Designing an antibody against a bacterial monooxygenase

The starting design is an antibody Fv set against antibiotic biosynthesis monooxygenase, its light chain lying along a helix of the target and its heavy chain meeting the strand that follows. All structures and outcomes here are computed, and none has been measured.

Target: MTEPRLVIWVEFTLQPGTREQFLDSVKRNAASSVQGEPGCRRFDVMVPQDGEDTVNLYEIYDDEAAFQAHLQTPHFAKFKSTVTEMILDQKIARLNVWENV

Starting design: VH: DVQLQESGPSLVKPSQTLSLTCSVTGDSITRAPWSWIRKFPGNRLEYMGYVFASGRTVYNPSLKSRISITRDTSKNQYYLDLNSVTTEDTATYYCANRVLKYWGQGTLVTVSA VL: DIVLTQSPATLSVTPGNSVSLSCRASQSVFGLLHWYQQKSHESPRLLIKAASTLLSGIPSRFSGSGSGTDFTLSINSVETEDFGMYFCQQFLSNPYTFGGGTKLEIK

H: and L: mark the binder's heavy and light chains, and residues without a prefix belong to the target. Numbering is sequential along each chain. In CDR-H2, H:F52, H:A53, H:S54 and H:R56 cover the strand from L88 to K91. In CDR-L1, L:F30 and L:L32 rest on the helical stretch from Q72 to S81, while CDR-L3 hydrogen-bonds to K80. Between these patches, E85 meets H:V99 and forms a salt bridge with the framework residue L:K49.

1. Is the H:R56Q variant predicted to be a stronger binder than the starting design, or a weaker one? Neither; it comes out equivalent. The CDR-H2 arginine forms a salt bridge with D89, hydrogen-bonds to the Q90 backbone and lies against K91. Neutral glutamine keeps only the K91 contact, and H:A53 loses its hold on L88. The contacts do not explain why these losses cost so little. The arginine stays.

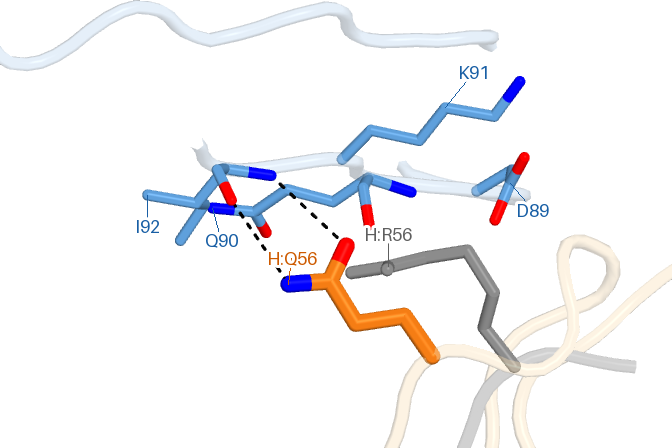
H:R56Q beside D89, Q90 and K91, with the old side chain gray, the new one orange and target residues blue, as in all the close-ups. Dashes in these pictures mark polar contacts in a single prediction; the text follows the consensus of the predictions, so the two can differ.

2. How does L:Y96T fare in the predictions against the starting design? About equally. The CDR-L3 tyrosine hydrogen-bonds to K80, whereas the shorter threonine makes no consistent contact with the target. That bond seems dispensable, perhaps because the loop's backbone also holds K80. The edit is set aside.

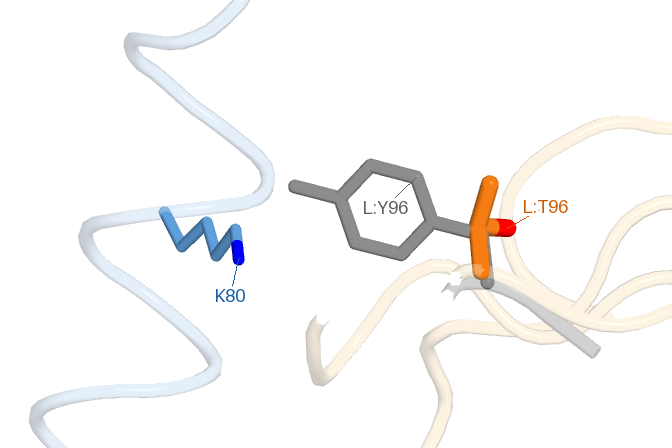
L:Y96T near the target's K80.

3. With L:F91T, does the modelled antibody still hold the target as well as before? Yes, just as well. This CDR-L3 residue bonds to K80 through its backbone, which threonine can do as readily as phenylalanine. The ring appears to add little at this stage, but with no gain, the edit is not kept.

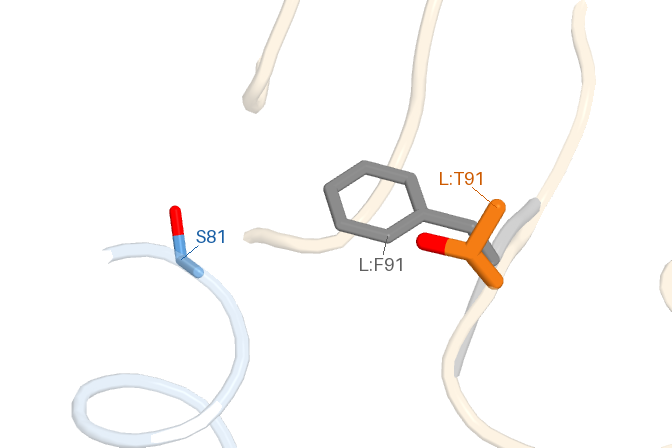
L:F91T near the target's S81.

4. If we introduce L:S28T, should we expect the binder to improve? No, expect no meaningful change. The CDR-L1 serine only grazes Q72, and threonine has no lasting contact. Neighboring L:Q27 also loses its hydrogen bond to Q72, suggesting that this edge of the interface carries little weight. Serine remains.

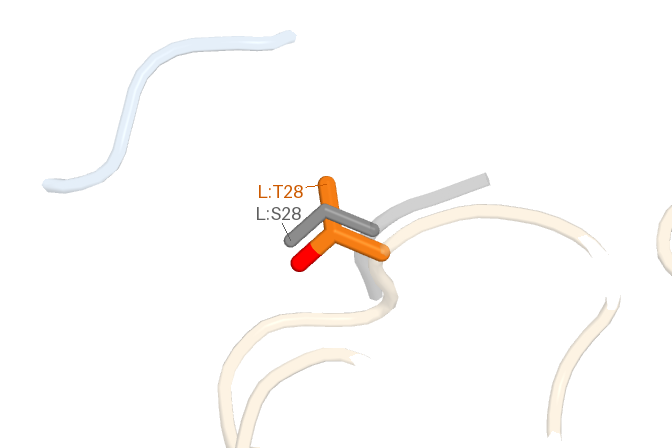
L:S28T, with no target residue close enough to be drawn.

5. Does L:A50S improve predicted binding, or is it a liability? It is neutral. The CDR-L2 alanine just brushes S81, and serine adds a hydroxyl that hydrogen-bonds to it. Such a bond may do little more than replace one with water. The starting design is still the best design so far.

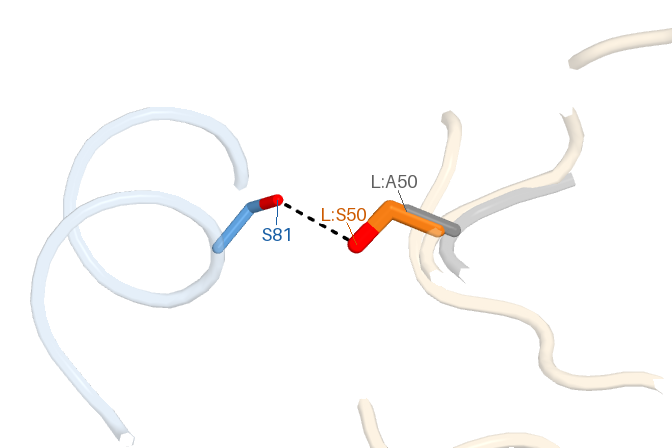
L:A50S beside the target's S81.

6. Should we expect H:F52W to boost binding? Yes, a boost is predicted. Phenylalanine in this CDR-H2 position lies against D89 and Q90, and tryptophan extends that coverage to I87 and L88. The larger ring probably helps by burying more of the strand, including its hydrophobic part. In CDR-H3, H:R98 also gains a hydrogen bond to T84. This variant becomes the best design so far.

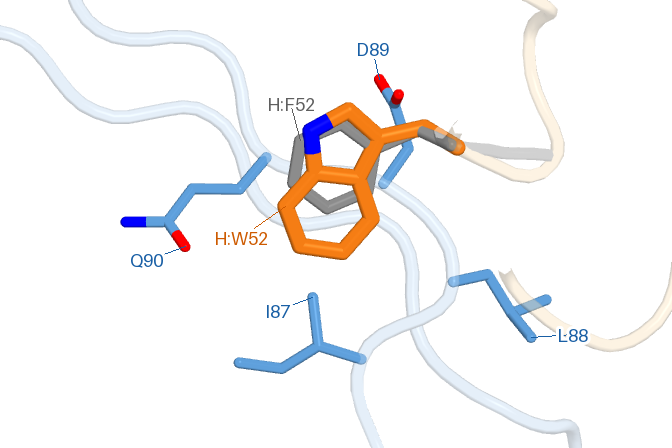
H:F52W against I87, L88, D89 and Q90.

7. Is L:G31E a stronger or a weaker binder than the best design so far? Much stronger, by prediction. Glycine in CDR-L1 makes no regular contact, while glutamate reaches S81, resting against it and forming a hydrogen bond. Elsewhere, H:P33 settles onto L88 and L:F91 onto S81, and H:R98 adds a bond to the T84 backbone and no longer crowds the like-charged K80. Since a bond to S81 did nothing for L:A50S, the gain may owe more to this wider settling, or to an acid suiting a helix that carries K78 and K80. The edit joins H:F52W.

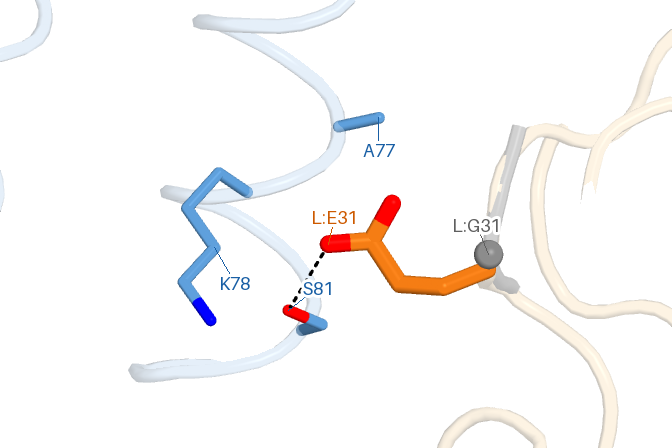
L:G31E beside A77, K78 and S81.

8. How does H:R56W/H:R98S/L:F30N compare with the best design so far? It is predicted to fare far worse. Tryptophan at H:56 keeps none of the arginine's contacts with D89, Q90 and K91, and serine at H:98 loses the bonds to T84. Asparagine at L:30 trades the ring's broad cover of Q72, T73, P74 and A77 for bonds to the backbone of Q72 and T73, while still touching A77. Both chains give something up, so no single edit can be blamed, and all are dropped.

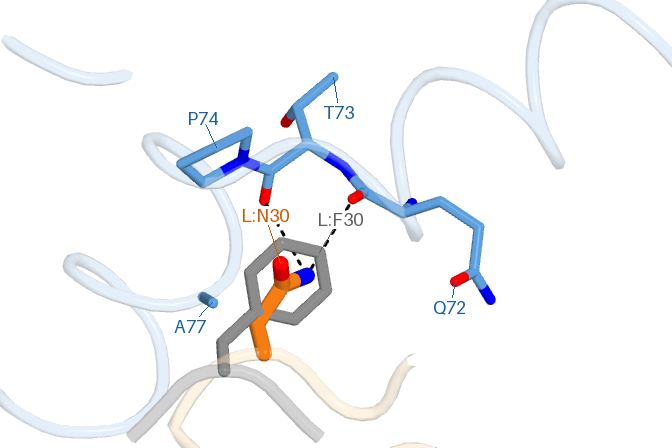
L:F30N beside Q72, T73, P74 and A77.

9. Does L:A50G/L:F91L/L:L92I hold on as well as the best design so far? No, its predicted hold is much weaker. Both CDR-L3 positions keep their backbone bonds to K80, but L:50 and L:91 no longer touch S81. Across the interface, H:P33 leaves L88 and H:R98 leaves T84. These modest substitutions may together shift how the Fv sits, and none is retained.

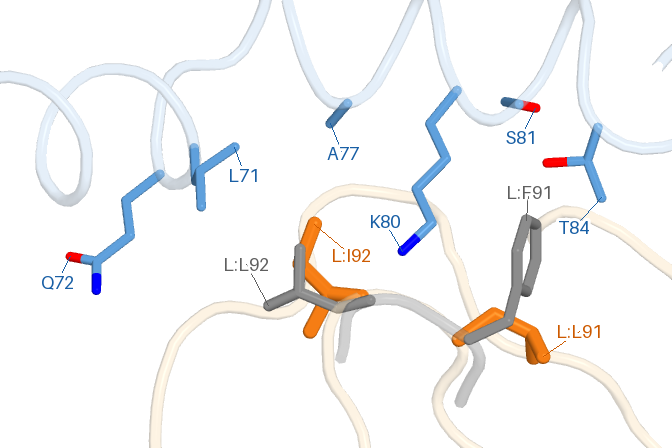
L:L92I and L:F91L, with nearby target residues including A77, K80, S81 and T84.

10. If we introduce H:S54G/H:R98S/L:Q27V, should we expect an improvement? No, expect a decline. Glycine at H:54 still bonds to D89, now through its backbone, but neighboring H:R56 loses its salt bridge and its contact with K91. Serine at H:98 again fails to engage T84, and valine at L:27 gives up a faint touch on Q72. The heavy-chain losses are the likelier cause, though the edits are not tested apart. The variant is discarded.

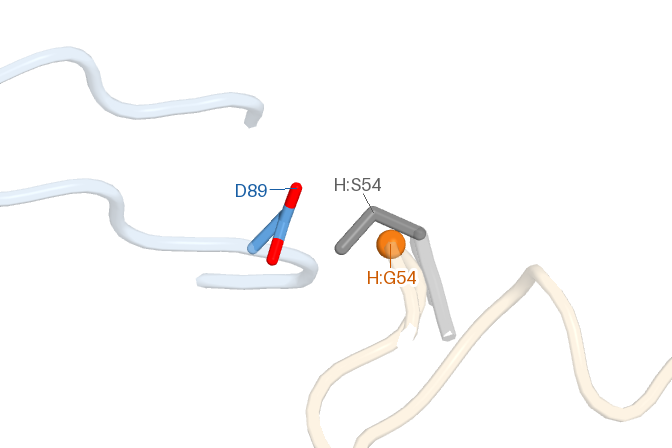
H:S54G beside the target's D89.

11. Is H:P33V/H:W52L/L:Q27T an asset or a liability? The prediction makes it a serious liability. Valine in CDR-H1 touches L88 as proline does, and threonine at L:27 loses only the slight Q72 contact. Leucine at H:52, however, reaches just D89, where tryptophan spans I87 to Q90. That shrinkage is the main suspect, although H:R98 also loses a bond to T84 and L:E31 lets go of S81. The best design so far stands.

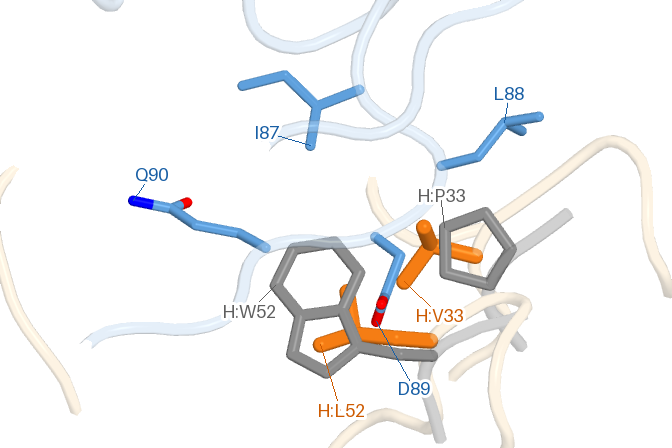
H:W52L and H:P33V against I87, L88, D89 and Q90.

12. Should we expect a boost from H:R56N/L:F30Y/L:L32V? No, expect a steep decline. Asparagine at H:56 scarcely reaches D89 or K91. Tyrosine at L:30 preserves the ring's contacts and adds a bond to the Q72 backbone, while valine at L:32 keeps A77 but gives up K80 and S81. L:E31 loses its S81 bond, and H:R98 again sits close to K80. Loosening the strand and the helix at once may be what costs so much. These edits are left behind.

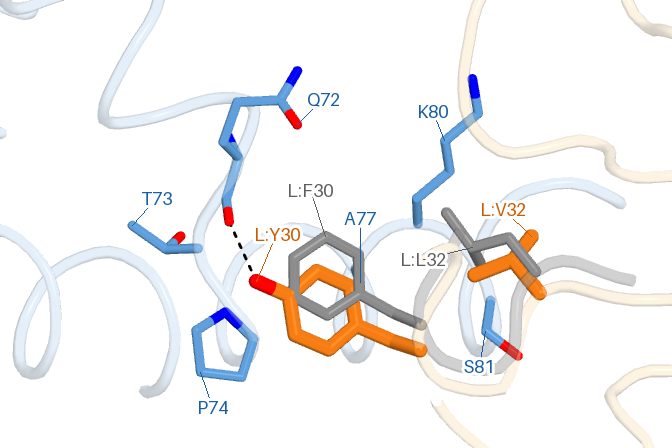
L:F30Y and L:L32V along the target from Q72 to S81.

13. Does H:W52S give a stronger binder than the best design so far, or a weaker one? A far weaker one is predicted. Serine replaces the ring that covers I87 to Q90, and the variant cannot be placed reliably on the target, so its contacts are unknown. This single edit supports the inference from phenylalanine and leucine that the position needs a broad aromatic surface. Tryptophan stays.

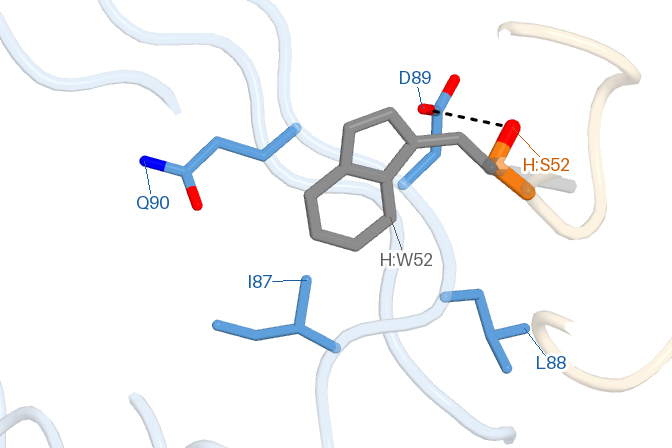
H:W52S with I87, L88, D89 and Q90.

14. How does H:R98L/L:F30Y/L:E31I fare against the best design so far? Much worse, as modelled. Leucine at H:98 and isoleucine at L:31 cannot form side-chain hydrogen bonds, and they only skim T84 and S81, respectively. Tyrosine at L:30 now covers just P74 and A77. Putting hydrophobic groups opposite the target's hydroxyls plausibly hurts, but the blame cannot be divided. Nothing is carried forward.

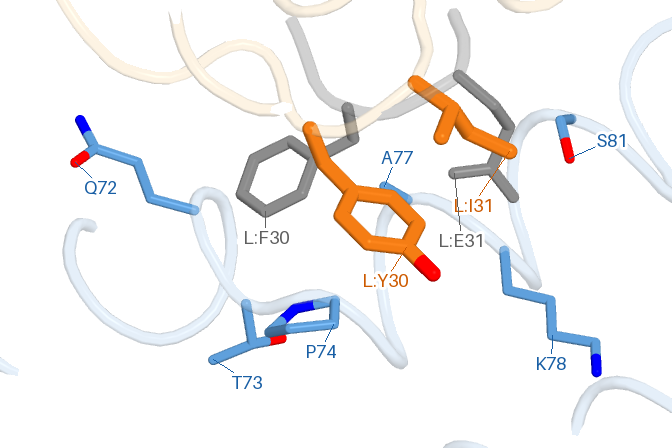
L:F30Y and L:E31I near target residues including P74, A77, K78 and S81.

15. With L:L32V/L:S93Y/L:N94E, does the antibody hold on as well as before? Yes, and it is predicted to hold on better. In CDR-L3, serine at L:93 only grazes K80, whereas tyrosine lies against L71 and hydrogen-bonds to its backbone. L:L92 now nestles against F76, A77 and K80. Valine at L:32 again keeps only A77, and L:94 makes no steady contact as either asparagine or glutamate. The new CDR-L3 contacts may outweigh the loss of L:E31's hold on S81 and H:R98's bond to the T84 backbone, though no edit earns the credit alone. All three enter the best design so far.

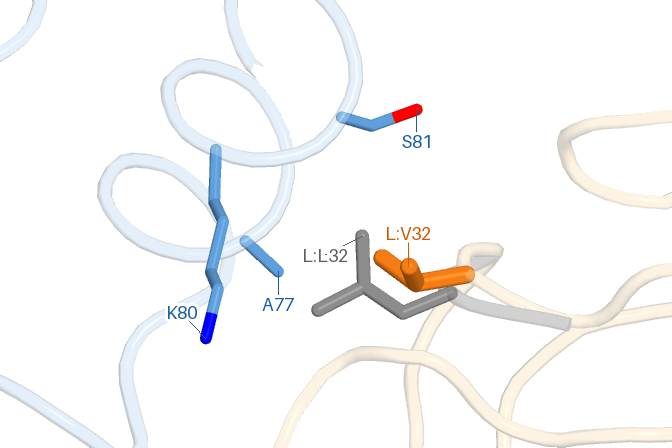
L:L32V beside A77, K80 and S81.

16. If we introduce L:L92F, should we expect the binder to improve? No, expect a large decline. Phenylalanine touches F76, A77 and K80 as leucine does, and keeps the backbone bond to K80. Yet L:Y93 loses its bond to L71, L:V32 leaves A77 and H:R98 releases T84, even as L:E31 regains its S81 bond. The bulkier ring probably pushes its neighbors out of place. Leucine stays.

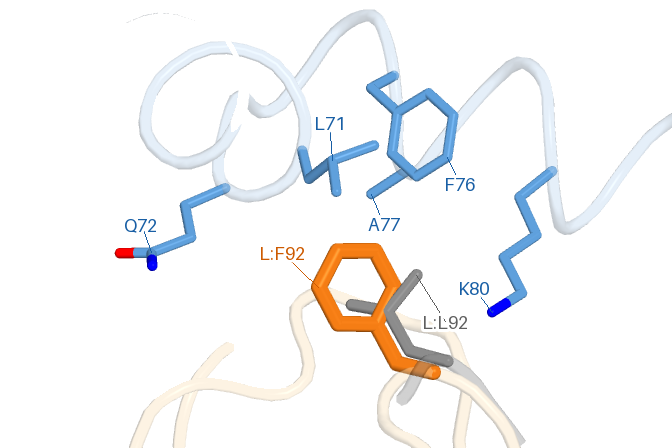
L:L92F among L71, Q72, F76, A77 and K80.

The best design overall is variant 15, carrying H:F52W/L:G31E/L:L32V/L:S93Y/L:N94E. It is predicted to bind far better than the starting design, and its interface is modelled with confidence.

Final design: VH: DVQLQESGPSLVKPSQTLSLTCSVTGDSITRAPWSWIRKFPGNRLEYMGYVWASGRTVYNPSLKSRISITRDTSKNQYYLDLNSVTTEDTATYYCANRVLKYWGQGTLVTVSA VL: DIVLTQSPATLSVTPGNSVSLSCRASQSVFEVLHWYQQKSHESPRLLIKAASTLLSGIPSRFSGSGSGTDFTLSINSVETEDFGMYFCQQFLYEPYTFGGGTKLEIK

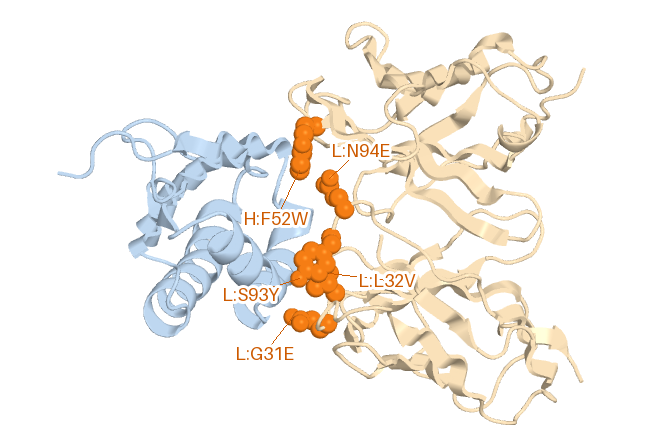
The whole final complex, with the target pale blue, the binder pale orange and side chains that differ from the start as orange spheres.

What, then, does this target want? On the strand from I87 to Q90, the predictions favor a large aromatic at H:52, with tryptophan the best of those tried. Beside it, H:A53 bonds to the L88 backbone, while H:S54 and H:R56 supply polar partners for D89, although glutamine at H:56 is tolerated in the starting design. Along the helix they favor glutamate at L:31, which ends up against K78, and leucine at L:92, against F76, A77 and K80. With less certain individual credit, they favor phenylalanine at L:30 over P74, tyrosine at L:93 reaching L71, and arginine at H:98 bonding to T84. The L:K49 salt bridge to E85 persists but is never tested.

The predictions argue against shrinking H:52 or putting phenylalanine at L:92, and every combination that removes H:R98 does worse. An isolated hydrogen bond gained or lost, as at L:50 or L:96, changes little. What they favor is a close fit to the strand and the helix together.